# Fitting a nanobody to a sheet and its polar rim

The site on this DUF1801 domain-containing protein, from an Anaerolineales bacterium, poses a mixed chemical problem. Aromatic and aliphatic side chains sit on its strands, while nearby loops and a helix carry charged and polar groups. A binder has to cover the greasy surface without leaving those polar groups short of partners.

Target sequence: MPDDQWLSTLQNLHDQDKTSREVSEAVEKAPNPADHAALLLRQCRTHELLRQVQKIMLNGGGVLKIYDKTNEYDEAIVLMWKGPISAAQKPKSLKDVEHFISVGANGKGVWVNDALLSEPTAEALKTAILTVCKQLPTKANRK

Starting nanobody: DVQLVESGGGLVQPGGSLRLSCAASESLFHIIFMAWYRQGPGEQRELVAVIDDVGDTGYADSVKGRFTISRDNAKNMVYLLMSNLRPEDTAVYYCNRKGGNPWGQGTQVTVSS

Here is the predicted structure of the unmutated complex.
Amino acid sequence: MPDDQWLSTLQNLHDQDKTSREVSEAVEKAPNPADHAALLLRQCRTHELLRQVQKIMLNGGGVLKIYDKTNEYDEAIVLMWKGPISAAQKPKSLKDVEHFISVGANGKGVWVNDALLSEPTAEALKTAILTVCKQLPTKANRK
Amino acid sequence: DVQLVESGGGLVQPGGSLRLSCAASESLFHIIFMAWYRQGPGEQRELVAVIDDVGDTGYADSVKGRFTISRDNAKNMVYLLMSNLRPEDTAVYYCNRKGGNPWGQGTQVTVSS
Repeated sequence: MPDDQWLSTLQNLHDQDKTSREVSEAVEKAPNPADHAALLLRQCRTHELLRQVQKIMLNGGGVLKIYDKTNEYDEAIVLMWKGPISAAQKPKSLKDVEHFISVGANGKGVWVNDALLSEPTAEALKTAILTVCKQLPTKANRK
Repeated sequence: DVQLVESGGGLVQPGGSLRLSCAASESLFHIIFMAWYRQGPGEQRELVAVIDDVGDTGYADSVKGRFTISRDNAKNMVYLLMSNLRPEDTAVYYCNRKGGNPWGQGTQVTVSS
């Protein structure tokens, strides 16, 4: 066996062991549920995408609110408004919230309203948001 | 989908009180807005009260000051405390998320004079 092949084999054994131990340590040190939820929502670009919906579809109407669950482990961002898309208003109280898009993360993943995303990605979130938006005119009585 | 089961209804005299309960089949964590609705005889279902995940509330004008909504996420429960009940509060009461699931069976509240 040539020396360069011998040295490369030793290096590969070292790297494989190091990688295996690093994976085991990362699993043991998994972030707490609140940090994990914030990571998933950032990975989906949640705040940016909901702000774009607000700016473009709602013409700057409505309000975004960040919710920290009482369990401290989970997080959600909710765009909520009163009135039709073309004349969206900021609700004065919760009774005035007629429509909302809520994006939240928990131990199962990322949810848009009642639907769990197939994967926690910005593309999956865009698709789910659009599905909610397309239902709004036909769902006016489902307050 | 979360399954929601209403209970605590009954027959009560005007001025009386009842506490309705709503049990969820799984965690309410991802459900930001929980609400109580009611449907009187021959009427459309109407919003009664709403609560968000941080405890902010909203009430229909007809019940404001008399009804109190609350939630306990640890127990997967939502409650409606009804005080100073009136005959016009007679209805089937439903718990649901805003924008919600299929409706459950509800719980009958009857206020008879």

Residues are numbered sequentially along each chain, with no antibody scheme. All structures and effects on binding come from computational prediction, and none is measured. Each variant is compared with the parent, the best design up to that point.

## 1. Positions 100 and 101

With tyrosine in place of Gly100 and aspartate in place of Asn101, both in CDR3, the variant comes out ahead in the prediction. Neither original residue holds a steady contact. The tyrosine lies against the target's Phe100, Asn113, Asp114 and Lys139, hydrogen-bonding to Asn113, while the aspartate forms a salt bridge with target Arg142. Either could account for the gain, and both pass into the new parent.

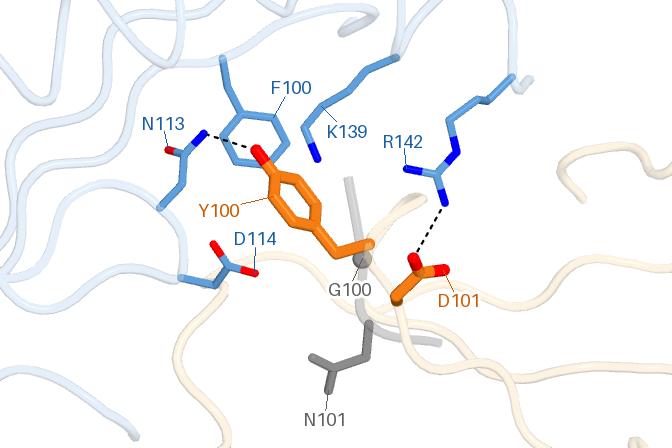
Tyrosine and aspartate replace binder Gly100 and Asn101 near target Phe100, Asn113, Asp114, Lys139 and Arg142, with old side chains gray, new ones orange and target residues blue. These views use one predicted model apiece and draw its polar contacts as dashes; the discussion ignores those that don't recur across predictions.

## 2. Positions 59 and 100

Glutamate in place of Tyr59 in CDR2, together with serine in place of Tyr100, comes out behind in the prediction. Position 59 only grazes target Lys95 either way. Serine keeps none of Tyr100's contacts, and binder Ile31 leaves target Phe100. Losing the ring is the likelier cause, though the replacements are not separated. The parent stays.

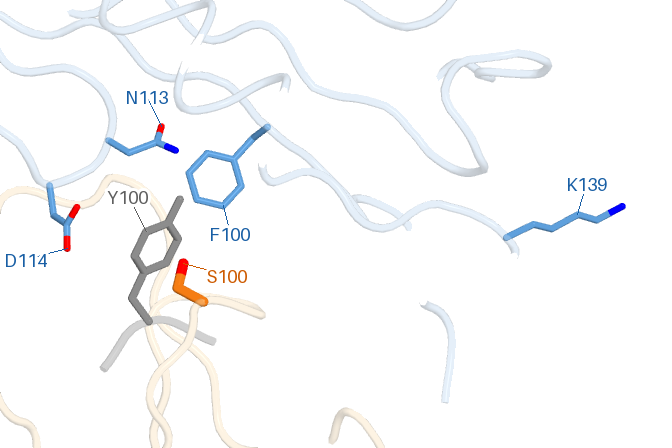
Serine replaces binder Tyr100 beside target Phe100, Asn113, Asp114 and Lys139.

## 3. Position 33

Leucine in place of Phe33 in CDR1 falls far behind in the prediction and is dropped. The phenylalanine spans the target's Val78, Met80 and Phe100, whereas leucine reaches only Phe100. Hydrophobic character alone seems insufficient: this patch appears to need the reach of the ring.

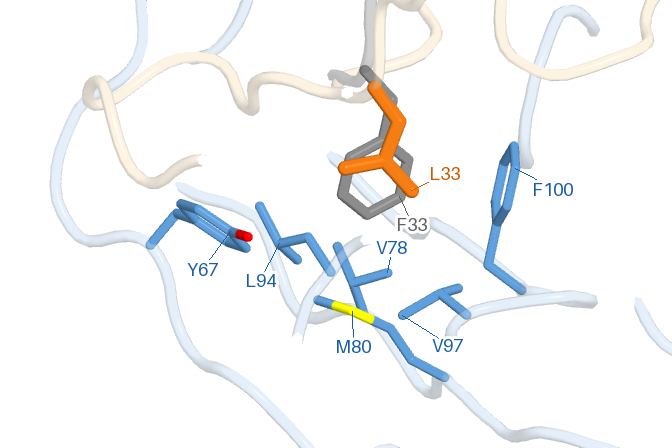
Leucine replaces binder Phe33 among target Tyr67, Val78, Met80, Leu94, Val97 and Phe100.

## 4. Position 58

The prediction puts aspartate in place of Gly58, in CDR2, ahead of the parent. Glycine hardly meets the target's Leu94 and Lys95. Aspartate rests against both, hydrogen-bonds to their backbone and bonds to target Ser93 as well. A short carboxylate is well suited to accepting bonds from exposed backbone amides, which probably explains the gain. The backbone of binder Tyr59 also picks up a bond to Lys95. Asp58 is kept.

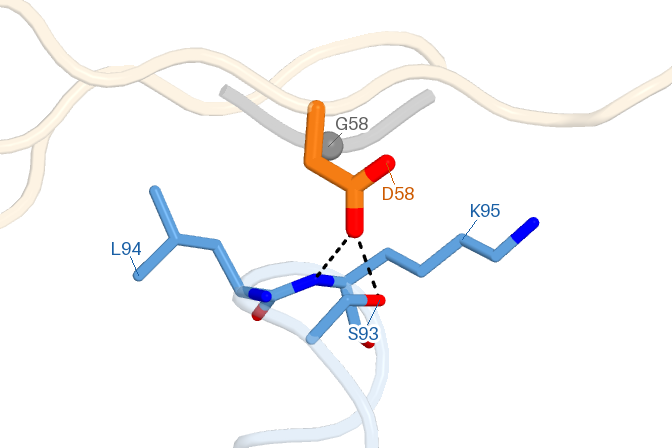
Aspartate replaces binder Gly58 next to target Ser93, Leu94 and Lys95.

## 5. Positions 29 and 33

Arginine in place of Phe29 and methionine in place of Phe33 leave this CDR1 variant behind in the prediction. Arginine lies against target Glu72, as the phenylalanine does. Methionine retains the target's Met80, Val97 and Phe100 but misses Val78, while binder Ile32 gains target Phe100 and Ser102. A flexible chain may substitute poorly for the ring, although arginine could share the cost. Neither is retained.

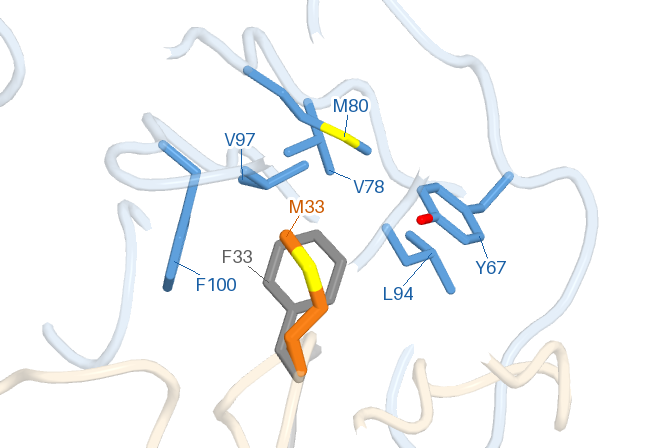
Methionine replaces binder Phe33 near target Tyr67, Val78, Met80, Leu94, Val97 and Phe100.

## 6. Positions 58 and 97

Proline in place of Asp58, with leucine in place of Arg97 in CDR3, comes out far behind in the prediction. The model finds no reliable placement for this binder, so the new contacts are unknown. Proline cannot reproduce the hydrogen bonds to the target's Ser93, Leu94 and Lys95, and leucine cannot form the salt bridge to target Asp114. Either loss might be enough. The parent stands.

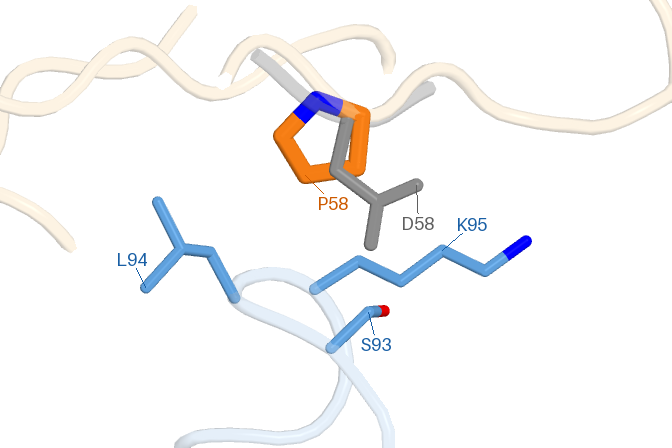
Proline replaces binder Asp58 beside target Ser93, Leu94 and Lys95.

## 7. Position 101

Glutamate in place of Asp101 comes out about level in the prediction. In this parent the aspartate only brushes target Lys139, and glutamate finds no lasting partner. The earlier salt bridge to target Arg142 thus looks dispensable. Asp101 remains.

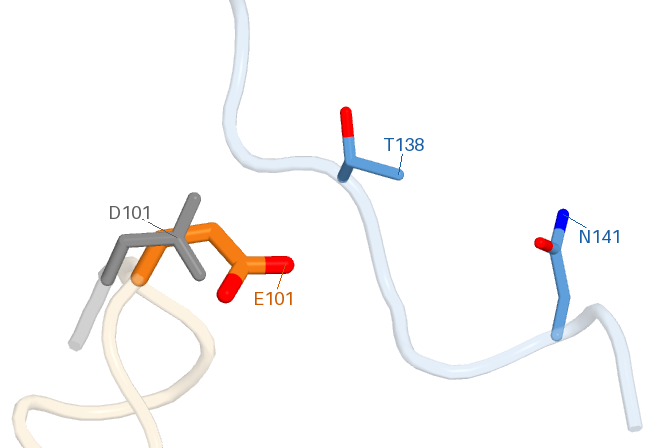
Glutamate replaces binder Asp101 near target Thr138 and Asn141.

## 8. Positions 29 and 32

Lysine in place of Phe29 and phenylalanine in place of Ile32 carry this CDR1 variant far ahead in the prediction. Isoleucine touches the target's Tyr67 and Tyr73; the new ring covers Tyr67, Thr70, Val78 and Ser102. Lysine stays against target Glu72, despite the like charge of target Lys108 nearby.

The surroundings shift too. Binder Asn73 gains a hydrogen bond to Glu72, binder Phe33 gives up Val78, and binder Asp52 loses its bonds to target Lys65 and Tyr67. Fuller coverage of the sheet plausibly outweighs these losses, but lysine may also contribute. Both replacements enter the parent.

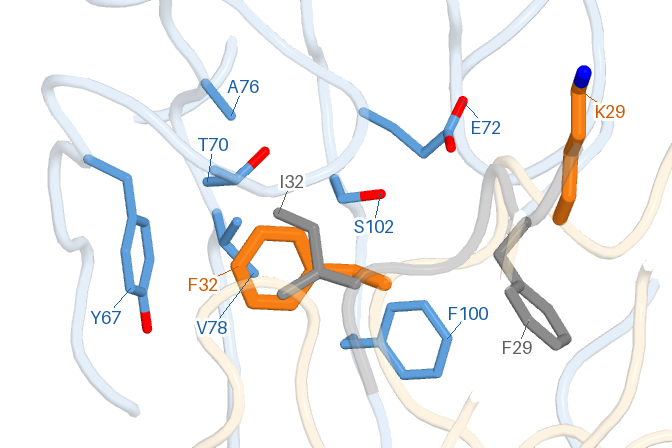
Phenylalanine and lysine replace binder Ile32 and Phe29 near target Tyr67, Thr70, Glu72, Ala76, Val78, Phe100 and Ser102.

## 9. Positions 28 and 98

The variant with isoleucine in place of Leu28 in CDR1 and proline in place of Lys98 in CDR3 comes out ahead in the prediction. Position 28 goes from skimming target Asp114 to having no stable contact. Proline gives up lysine's hydrogen bond to the backbone of target Val97 and sits against target Glu98 and Phe100. Binder Phe32 and Arg97 now reach that phenylalanine too, and binder Phe33 regains target Val78. Proline may hold CDR3 in a favorable shape, though this pair cannot establish that. Both are carried forward.

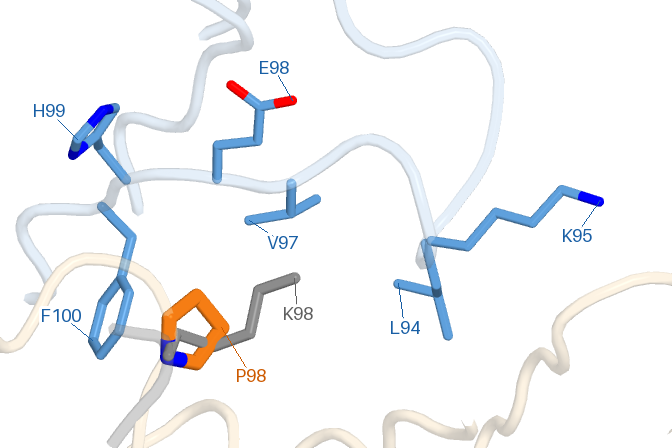
Proline replaces binder Lys98 near target Leu94, Lys95, Val97, Glu98, His99 and Phe100.

## 10. Positions 32 and 58

With leucine in place of Phe32 and glutamate in place of Asp58, the design drops far behind in the prediction. No dependable binding arrangement emerges. Leucine offers the sheet less surface, and glutamate's extra carbon could misalign the carboxylate at the target's Ser93, Leu94 and Lys95. Their separate costs are unknown, and both are discarded.

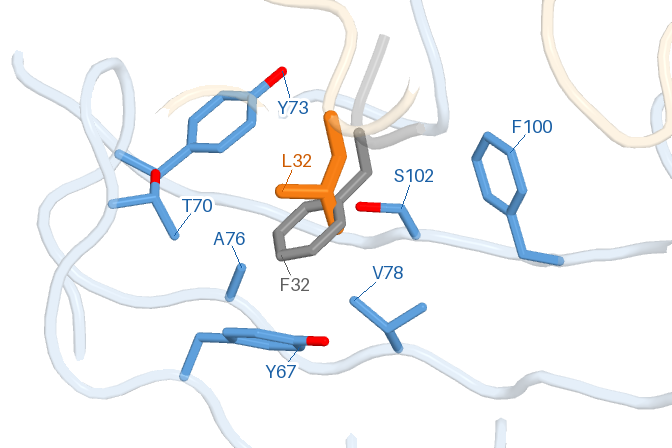
Leucine replaces binder Phe32 among target Tyr67, Thr70, Tyr73, Ala76, Val78, Phe100 and Ser102.

## 11. Positions 32 and 99

Tryptophan in place of Phe32, alongside tyrosine in place of Gly99 in CDR3, lands far behind in the prediction. Tryptophan keeps the phenylalanine's partners and adds target Tyr73 and Ala76. Tyrosine leans on target Glu98 but loses glycine's backbone-to-backbone hydrogen bond with it. Binder Phe33, Arg97 and Pro98 lose their contacts with target Val78, Phe100 and Glu98, respectively. Bulk at either position may push its neighbors away. The parent is unchanged.

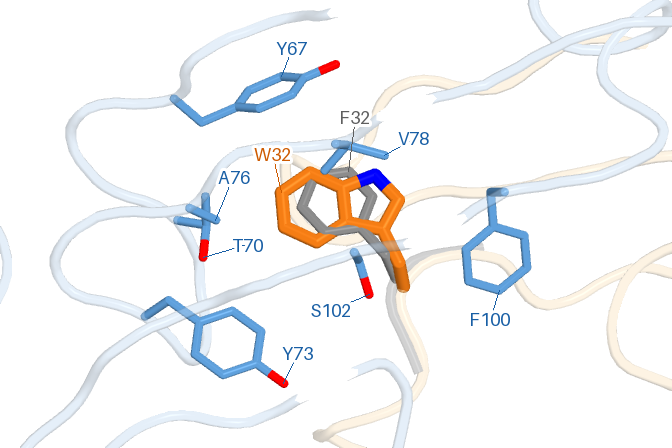
Tryptophan replaces binder Phe32 among target Tyr67, Thr70, Tyr73, Ala76, Val78, Phe100 and Ser102.

## 12. Position 98

Threonine in place of Pro98 comes out behind in the prediction. It trades packing against target Glu98 and Phe100 for a backbone hydrogen bond to target Lys139. Binder Tyr100 finds target His99 and Leu136, but binder Arg97 leaves Phe100 and Gly99 loses its bond to Glu98. This suggests that proline positions the neighboring residues, and it stays.

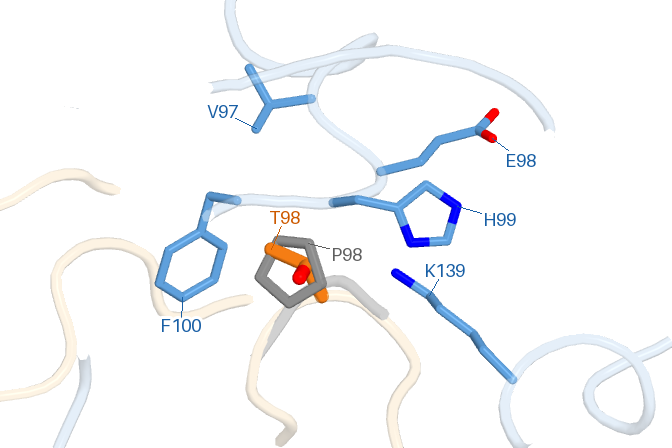
Threonine replaces binder Pro98 near target Val97, Glu98, His99, Phe100 and Lys139.

## 13. Position 32

Asparagine in place of Phe32 finishes far behind in the prediction, and the model cannot settle the binder on the target. A small polar amide is probably a poor cover for the target's Tyr67, Val78 and Phe100. Made alone, this replacement shows how much the predicted interface depends on position 32. Phe32 is retained.

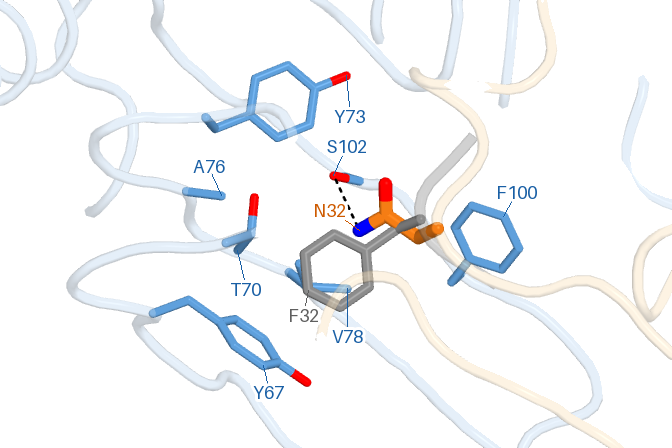
Asparagine replaces binder Phe32 among target Tyr67, Thr70, Tyr73, Ala76, Val78, Phe100 and Ser102.

## 14. Position 101

Glutamine in place of Asp101 runs roughly even with the parent in the prediction. Aspartate has only a glancing contact with target Pro137, while glutamine hydrogen-bonds to target Asn141. Neither that bond nor the loss of charge seems to matter, perhaps because the position is peripheral. The parent keeps its aspartate.

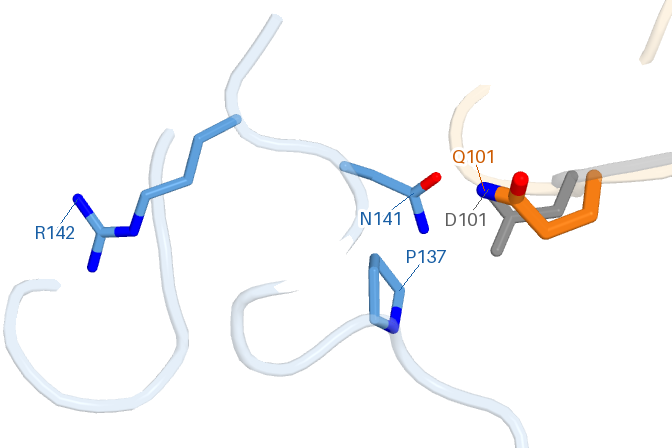
Glutamine replaces binder Asp101 near target Pro137, Asn141 and Arg142.

## 15. Positions 98 and 101

The prediction places leucine in place of Pro98, combined with glutamate in place of Asp101, behind the parent. Leucine meets the target's Val97 and Phe100, while glutamate scarcely reaches target Asn141. As with threonine, binder Arg97 loses target Phe100 and Gly99 loses its bond to target Glu98. Since glutamate was neutral in an earlier parent, removing proline is the probable cause. Neither is adopted.

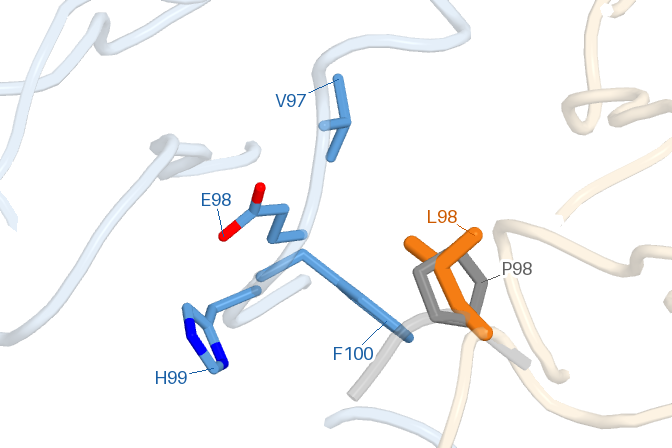
Leucine replaces binder Pro98 beside target Val97, Glu98, His99 and Phe100.

## 16. Positions 29 and 30

Leucine in place of Lys29 and glycine in place of His30 put this CDR1 variant far behind in the prediction. Leucine makes only slight contact with target Glu72, where lysine packs. Glycine preserves the backbone hydrogen bond to target Tyr73 but loses histidine's packing against Tyr73 and target Trp111. Uncovering those rings and loosening the loop may both cost, as may losing lysine. The parent is kept.

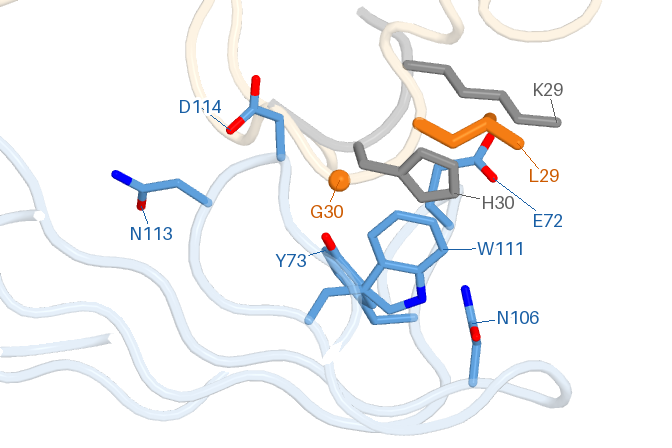
Glycine and leucine replace binder His30 and Lys29 near target Glu72, Tyr73, Asn106, Trp111, Asn113 and Asp114.

## What the target wants

The best design overall is variant 9, which comes out far ahead of the start in the prediction and has a confidently modelled interface. It carries Ile28, Lys29, Phe32, Asp58, Pro98, Tyr100 and Asp101.

Final sequence: DVQLVESGGGLVQPGGSLRLSCAASESIKHIFFMAWYRQGPGEQRELVAVIDDVGDTDYADSVKGRFTISRDNAKNMVYLLMSNLRPEDTAVYYCNRPGYDPWGQGTQVTVSS

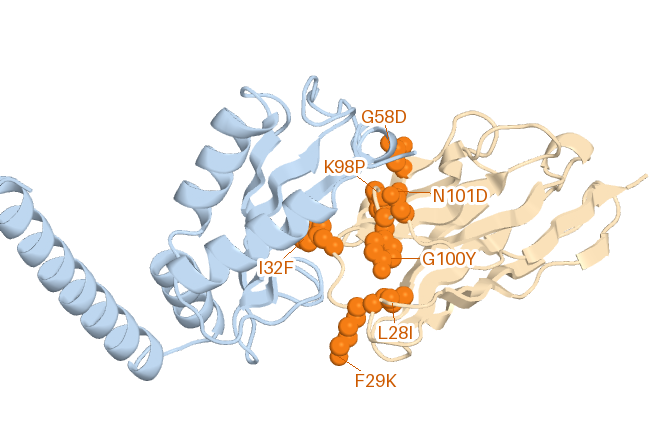
The whole final complex, with the target pale blue, the binder pale orange and side chains that differ from the start as orange spheres.

The predictions favor phenylalanine at binder positions 32 and 33, together covering the target's Tyr67, Val78, Met80 and Phe100. They also favor a short carboxylate at 58, facing target Ser93 and the backbone of Leu94 and Lys95, and proline at 98 against target Glu98 and Phe100. Each preference is backed by a single replacement.

Other features rest on paired replacements. Binder Lys29 meets target Glu72, His30 covers target Tyr73 and Trp111, Arg97 pairs with target Asp114, and Gly99 bonds to the backbone of target Glu98. Tyr100 looks useful early but is not among the final model's steady contacts. Binder Asp53, never varied, hydrogen-bonds along the target loop from Thr70 to Glu72. Position 101 accepts aspartate, glutamate or glutamine about equally.

The predictions argue against smaller or polar substitutes for the CDR1 phenylalanines, against giving up Pro98, and against adding bulk at 32 and 99 together. A new contact appears to help little when it comes at the expense of the packing and backbone bonds around it.